This site asks a binder to cover a mixed surface, where aromatic and aliphatic side chains on β-strands sit among charged groups and beside proline-rich loops. The nonpolar parts need burying without leaving the charges stranded. The target is an invasion associated locus B family protein from Devosia sp. Root105, and the binder is a nanobody.

Target sequence: MFSLVLVGGAGVGYLLWRQSLPIATAVDAVSAAAPDPAPTAPVAANPKVERIEDWFVICPADAATACYMEQQHSAREAKGIVFAWTVWRDAGGVVHAAWRTPADVATNRGLTLDIGDGKLRTVPFARCDAGKCVVQAILAPDYLSKLATAAEIFAVVVPTATGKPVRFVLSSNGFTEALARLGATR

Starting nanobody: QVQLVESGGGLVQAGGSLRLSCAASGLTVSNYNMGWFRQAPGKEREFVAAITFIGITFYADSVKGRFTISRDNSKNTQYLQMNSLKPEDTAVYYCAAGDFPGHFGPDGFDYWGQGTQVTVSS

Structure prediction before any mutation:
């Protein structure tokens, strides 16, 4: 279930096209997975959550367990998260990513990632239910380097209702620092 | 409609083991962060364990090393294996599911089961 297909982009036409895609209506800004500032019932803090720009780094309190990083997008009128991007390292140090999308997307069109480098990358959906779909991939070192300097990142899906692509606007702000926190074993 | 149904609770002597199950319908467990909470009489509901949709697990300090959370995607079910049980583990245990992986308080979970009683006698 793991395919990252790299497709080369076009010059000026590509740049105009990527800026013309409608933004998915559910996204106002990168939303934080911040804890509720007025907790009803305090619980021993596990996990530890640190915000690094547009990323949350989530770690178990035990230093022996791996951390992960995530940015989540919600809509003011939707319940729950409408899009999320999660990144983690496995035991061998390989960087993985997962994206959670709305369920009402054309799964045969995949998730298209556009980091502004002229290459569109389409990843197939791994699984869907009535509420959401999941895409997973390995992030190769070359791609990680490009993410670190990306100005605008779009994740593109095709809603089944319209058949017309829309974009989620994602952020690379804090990506390198957050990823470095995943490399610390403690 | 999302339903989470816990089972496997009961009465067990201290040092014993139980395996709780949470069968889900209306959602796919591997798409959600899944968790277990518990509430003892006269106490507030507390976090026990969670497994993120990517398989990373978290445990409360009081249960670490004794409890193991897992899931079986083919059965759309998550589990809590509870070993070396103590009287202080006596509580109603709740299954929970949510989208919000960075917050493991009750506010981070959107769907809840009705709970299953676990009683550990000395």

Every structure and binding effect here comes from computational prediction, not measurement. Numbering is sequential along each chain rather than by an antibody scheme. Substitutions are always in the nanobody, and each trial is compared with the parent, the best design so far.

## Trial 1: F53Y

Phe53 in CDR2 rests against target Thr86, Ala98 and Arg100. With F53Y, predicted affinity is higher, and this becomes the parent. Tyrosine keeps those contacts, hydrogen-bonds to Thr86 and reaches target Val134, so the hydroxyl probably adds a polar anchor without spoiling the ring's fit.

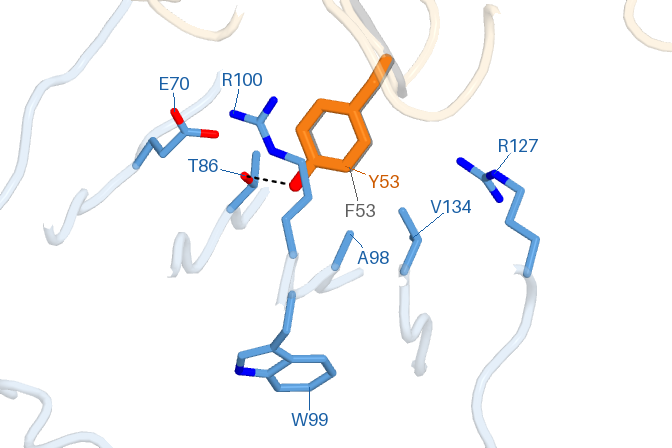
F53Y near target Thr86, Ala98 and Arg100, with the old side chain gray, the new one orange and target residues blue. Only one of the repeated predictions is pictured each time, with dashes for its possible hydrogen bonds; the text follows the consensus of the predictions, so the two can differ.

## Trial 2: Y53H

Y53H replaces the tyrosine that touches target Thr86, Ala98, Arg100 and Val134. The result is a large predicted loss. Histidine still hydrogen-bonds to Thr86 but leaves Ala98 and Val134, and CDR1 sheds contacts too. Evidently the hydrogen bond cannot make up for a smaller, more polar ring.

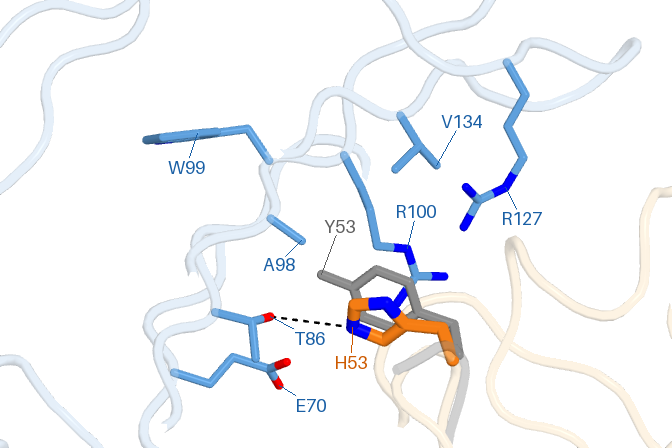
Y53H beside target Thr86, Ala98, Arg100 and Val134.

## Trial 3: Y53L

Y53L puts a branched aliphatic group on the same patch. It is computed to be strongly unfavorable. Leucine touches only target Arg100, suggesting that hydrophobicity is insufficient without a flat ring's reach.

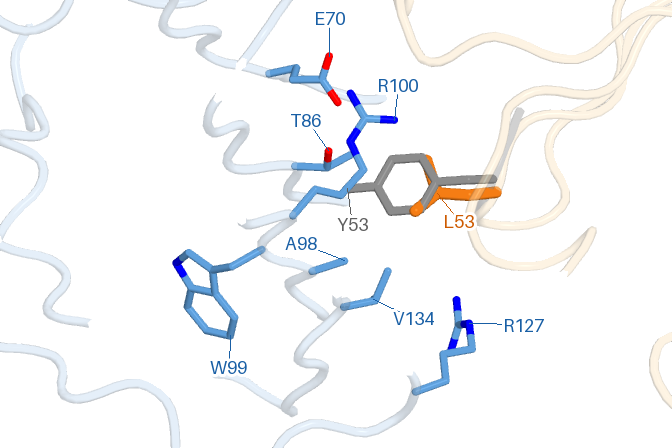
Y53L with target Thr86, Ala98 and Arg100.

## Trial 4: Y53S

Y53S keeps a hydroxyl but removes the ring lying against target Ala98 and Arg100. Predicted affinity is far lower, and no reliable complex emerges. Serine is probably too short to cover the patch.

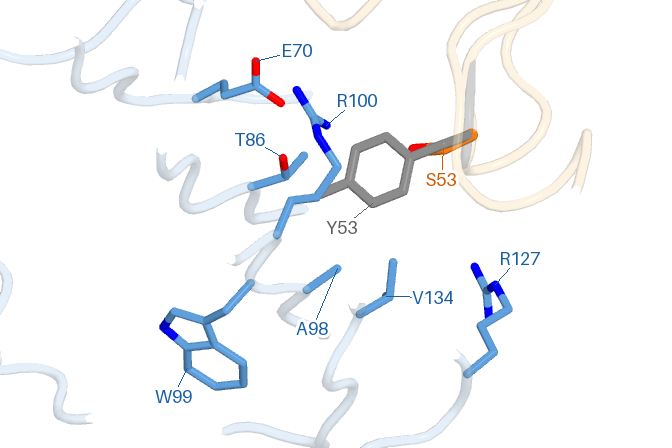
Y53S near target Thr86, Arg100 and Val134.

## Trial 5: F58S

The nanobody's Phe58, in CDR2, lies against target Pro47, Ile58, Cys59, Pro60 and Tyr68. F58S is expected to reduce affinity. Of those partners serine retains only Pro60, presumably leaving a largely nonpolar surface uncovered.

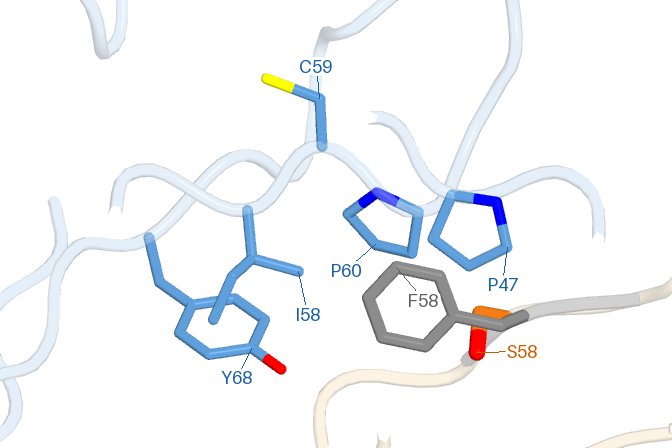
F58S among target Pro47, Ile58, Pro60 and Tyr68.

## Trial 6: I54K and F58G

I54K puts a charge where CDR2's Ile54 meets target Tyr68, Thr86 and Trp88, while F58G removes the ring beside target Pro47 and Pro60. Together they give a large predicted loss, with no dependable binding mode. Either a buried charge or the missing ring could be responsible.

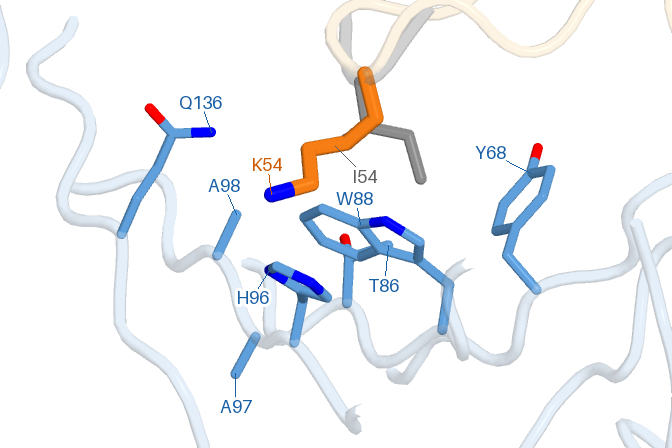
I54K, overlaid on the parent's pose, near target Tyr68, Thr86 and Trp88.

## Trial 7: Y32R and F58L

Y32R changes a CDR1 tyrosine that touches target Lys132, and F58L changes the ring against target Pro60 and Tyr68. The pair is computed to be very unfavorable, and the nanobody cannot be placed with confidence. Arginine might repel Lys132, but this trial cannot separate the two effects.

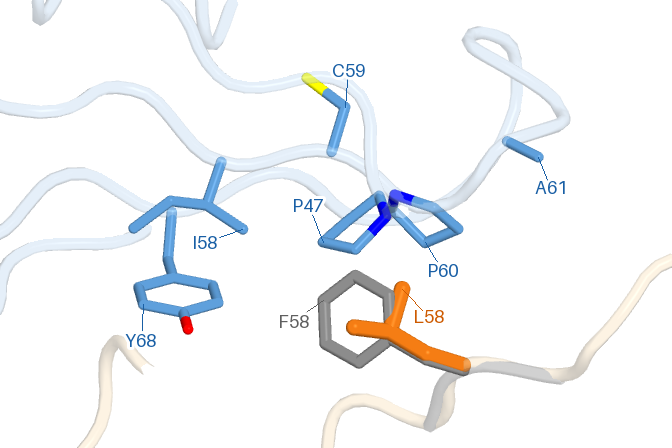
F58L, overlaid on the parent's pose, with target Pro47, Pro60 and Tyr68.

## Trial 8: P101F

Pro101 in CDR3 contacts target Ile58, Tyr68, Glu70 and Gln72. P101F is expected to enhance affinity and joins Tyr53 in the parent. Phenylalanine keeps Glu70 and Gln72, trading the others for target Ala38, Pro39 and Phe56. The ring likely buries surface beyond proline's reach, although freeing the backbone may also matter.

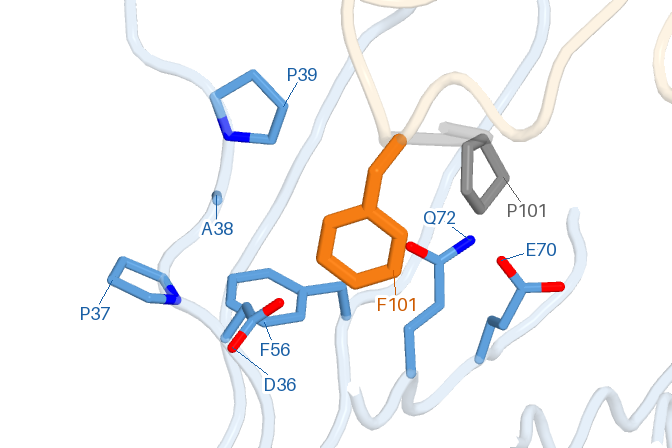
P101F beside target Ala38, Pro39, Phe56, Glu70 and Gln72.

## Trial 9: F104Y

F104Y adds a hydroxyl to a CDR3 ring resting on target Pro47. Predicted affinity is much lower. Tyrosine keeps Pro47 and hydrogen-bonds to target Tyr68, but the nanobody's Asp99 loses its salt bridge to target Arg100, and Phe101 leaves target Ala38 and Pro39. Accommodating the hydroxyl may shift the loop at too high a cost.

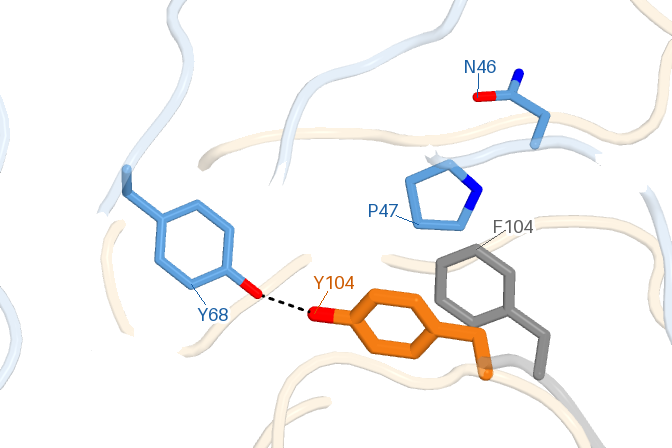
F104Y with target Asn46, Pro47 and Tyr68.

## Trial 10: Y53K and Y111L

Y53K replaces the ring beside target Thr86 and Arg100, and Y111L alters a CDR3 residue with no consistent target contact. A large predicted loss follows, without a credible complex. Lysine next to Arg100 is a plausible cause, though an effect of Y111L on loop shape cannot be excluded.

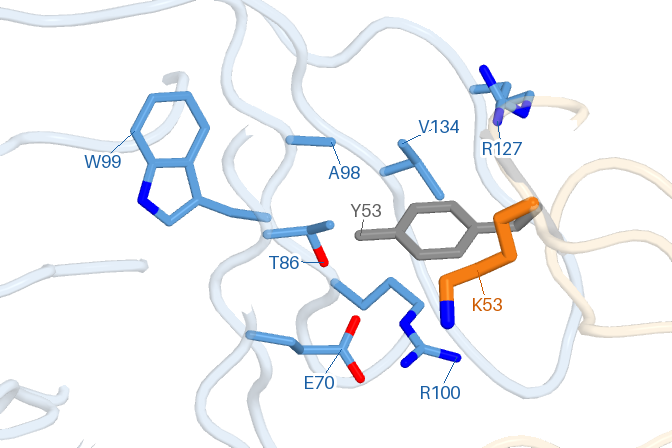
Y53K, overlaid on the parent's pose, near target Thr86, Arg100 and Arg127.

## Trial 11: I54V and F104N

I54V shortens the side chain against target Tyr68, Thr86 and Trp88, while F104N replaces the ring on target Pro47. The combination is expected to reduce affinity sharply, and its placement is uncertain. Both remove nonpolar surface, so either could contribute.

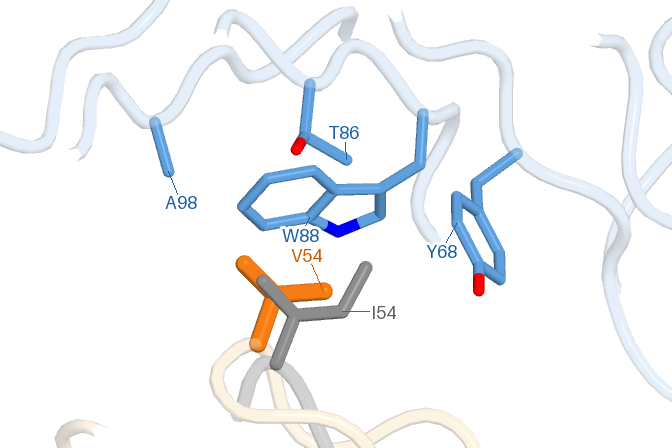
I54V beside target Tyr68, Thr86 and Trp88.

## Trial 12: Y53W and I54V

Y53W enlarges the ring on target Ala98 and Arg100, and I54V trims its neighbor against target Trp88. Predicted affinity falls steeply, with no trustworthy structure to inspect. Extra bulk at one position apparently does not offset less at the next.

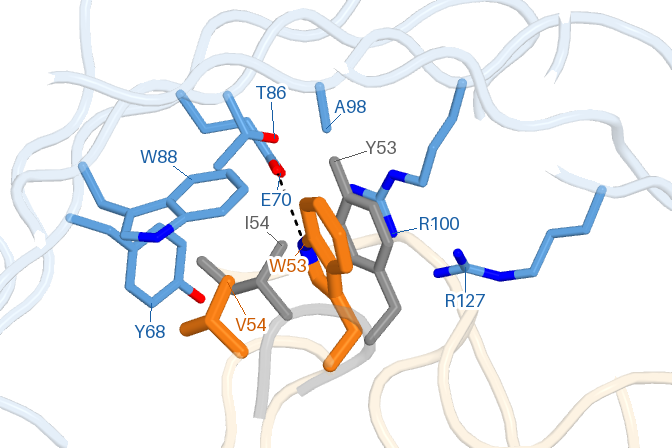
Y53W and I54V with target Tyr68, Thr86, Trp88 and Arg100.

## Trial 13: F101W

Phe101 touches target Ala38, Pro39, Phe56, Glu70 and Gln72. F101W leaves predicted affinity about the same, so the parent stays. Tryptophan keeps all but Glu70, suggesting room for a larger aromatic but no reward for it.

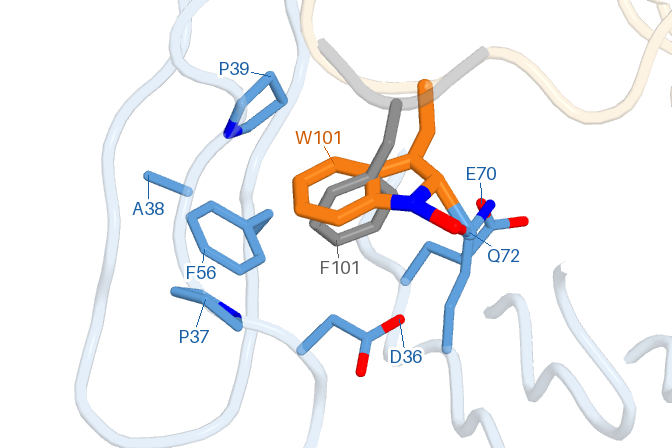
F101W near target Pro39, Phe56, Glu70 and Gln72.

## Trial 14: P106T

P106T changes a CDR3 proline that makes no lasting target contact. It is computed to be roughly neutral and is not kept. Threonine does not engage the target either, which may explain the tolerance.

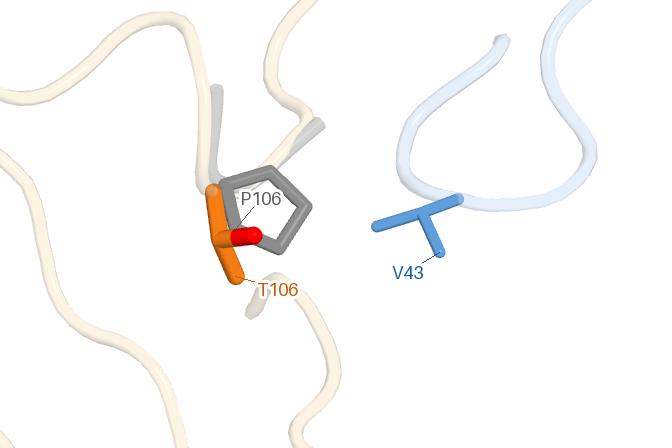
P106T with target Val43.

## Trial 15: D99G and F101I

CDR3's Asp99 forms salt bridges with target Arg100 and Lys132, touches Ile81 and makes a backbone hydrogen bond to Gln72. D99G removes its side chain, while F101I replaces the ring on target Phe56. This brings a large predicted loss and no convincing complex. Lost charge pairing, greater flexibility and poorer packing are all candidates.

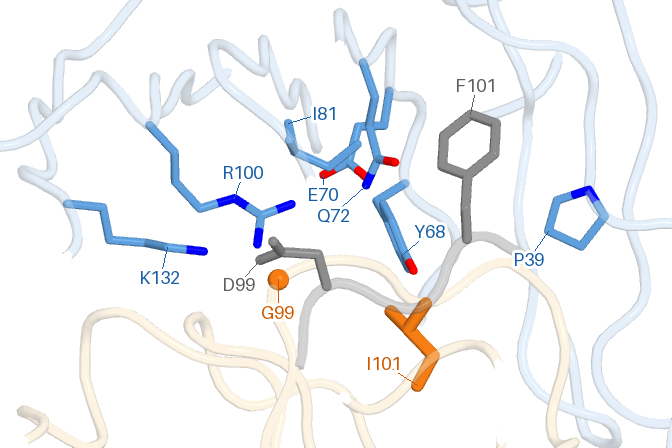
D99G and F101I, overlaid on the parent's pose, near target Gln72, Arg100 and Lys132.

## Trial 16: F58L

F58L now appears alone, replacing the ring against target Pro47, Pro60 and Tyr68. It is computed to be strongly unfavorable, and no binding mode is well supported. It could therefore account for trial 7 without Y32R. The ring seems important, but the contacts do not explain why leucine fares worse than serine did on an earlier parent.

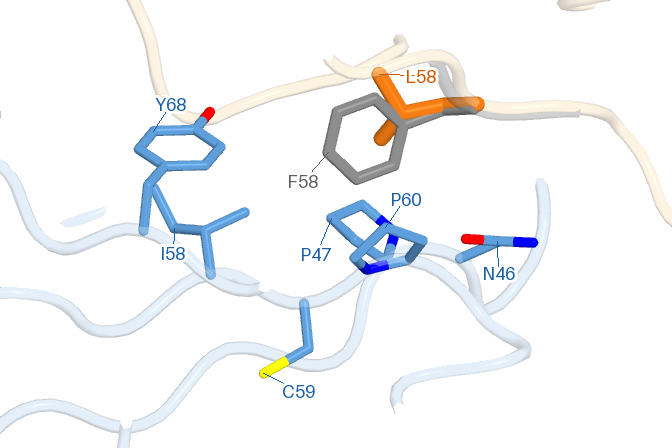
F58L, overlaid on the parent's pose, among target Pro47, Ile58, Pro60 and Tyr68.

## Trial 17: Y53W

Y53W by itself replaces the tyrosine hydrogen-bonded to target Thr86. Predicted affinity is far lower. Tryptophan packs against the same residues but loses that bond, and the nanobody's Asn31 and Asp99 lose hydrogen bonds to target Lys132 and Gln72, respectively. Since phenylalanine managed without the Thr86 bond, the likelier problem is bulk displacing neighboring loops.

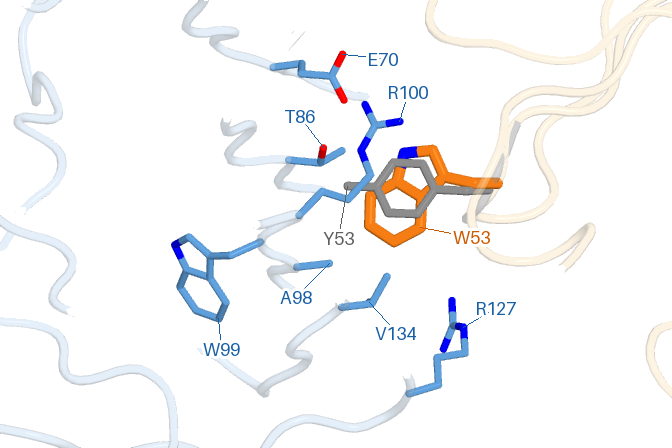
Y53W with target Thr86, Ala98, Arg100 and Val134.

## Trial 18: Y53F and G102K

Y53F removes the hydroxyl bonded to target Thr86, and G102K adds a side chain where CDR3's Gly102 only grazes target Pro47, Val49 and Ile58. The pair yields a predicted gain and is kept. Phe53 returns to its original contacts, Lys102 lies against target Phe56, and Phe101 trades target Ala38 and Pro39 for Ile58. Trial 1 favored tyrosine, so lysine packing on an aromatic ring is a plausible source of the gain, but G102K is never tested alone.

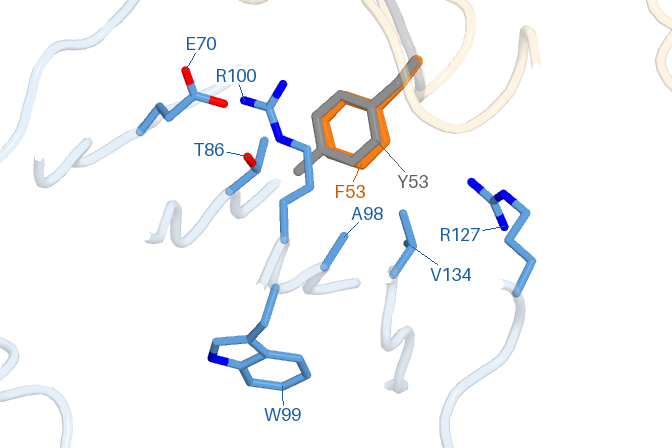
Y53F beside target Thr86, Ala98 and Arg100.

## What this target wants

The best design comes from trial 18 and differs from the start by P101F and G102K. Its predicted affinity is much higher than the start's, and its interface is modelled with confidence.

Final nanobody: QVQLVESGGGLVQAGGSLRLSCAASGLTVSNYNMGWFRQAPGKEREFVAAITFIGITFYADSVKGRFTISRDNSKNTQYLQMNSLKPEDTAVYYCAAGDFFKHFGPDGFDYWGQGTQVTVSS

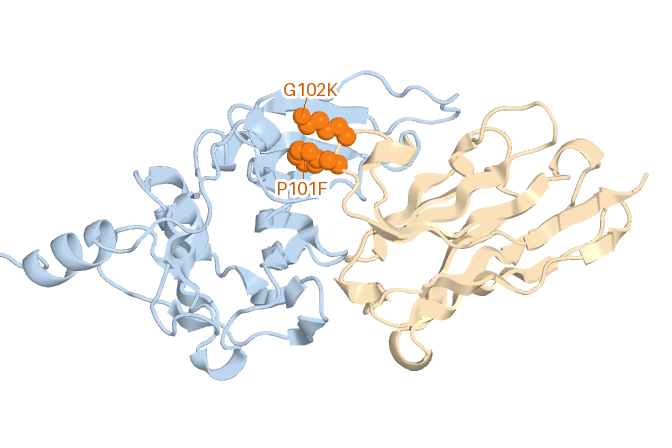
The final complex, with the target pale blue, the nanobody pale orange and side chains that differ from the start as orange spheres.

The predictions favor aromatic rings of the appropriate size. Nanobody position 53 needs phenylalanine or tyrosine over target Thr86, Ala98 and Arg100. Positions 58 and 104 favor phenylalanine around target Pro47, with 58 also covering Pro60 and Tyr68. Position 101 takes phenylalanine or tryptophan against target Phe56, and the best design has lysine beside it at 102.

Polar contacts accompany this packing. CDR1's Thr28, Ser30 and Asn31 hydrogen-bond to target Arg127 and Asp129 between them, and Asp99 pairs with target Arg100 and Lys132. These, and Ile54 against target Tyr68 and Trp88, look worth keeping, though none is tested alone.

The predictions argue against smaller side chains or tryptophan at 53, serine or leucine at 58, and tyrosine at 104, where a new hydrogen bond comes with lost contacts elsewhere in the loop.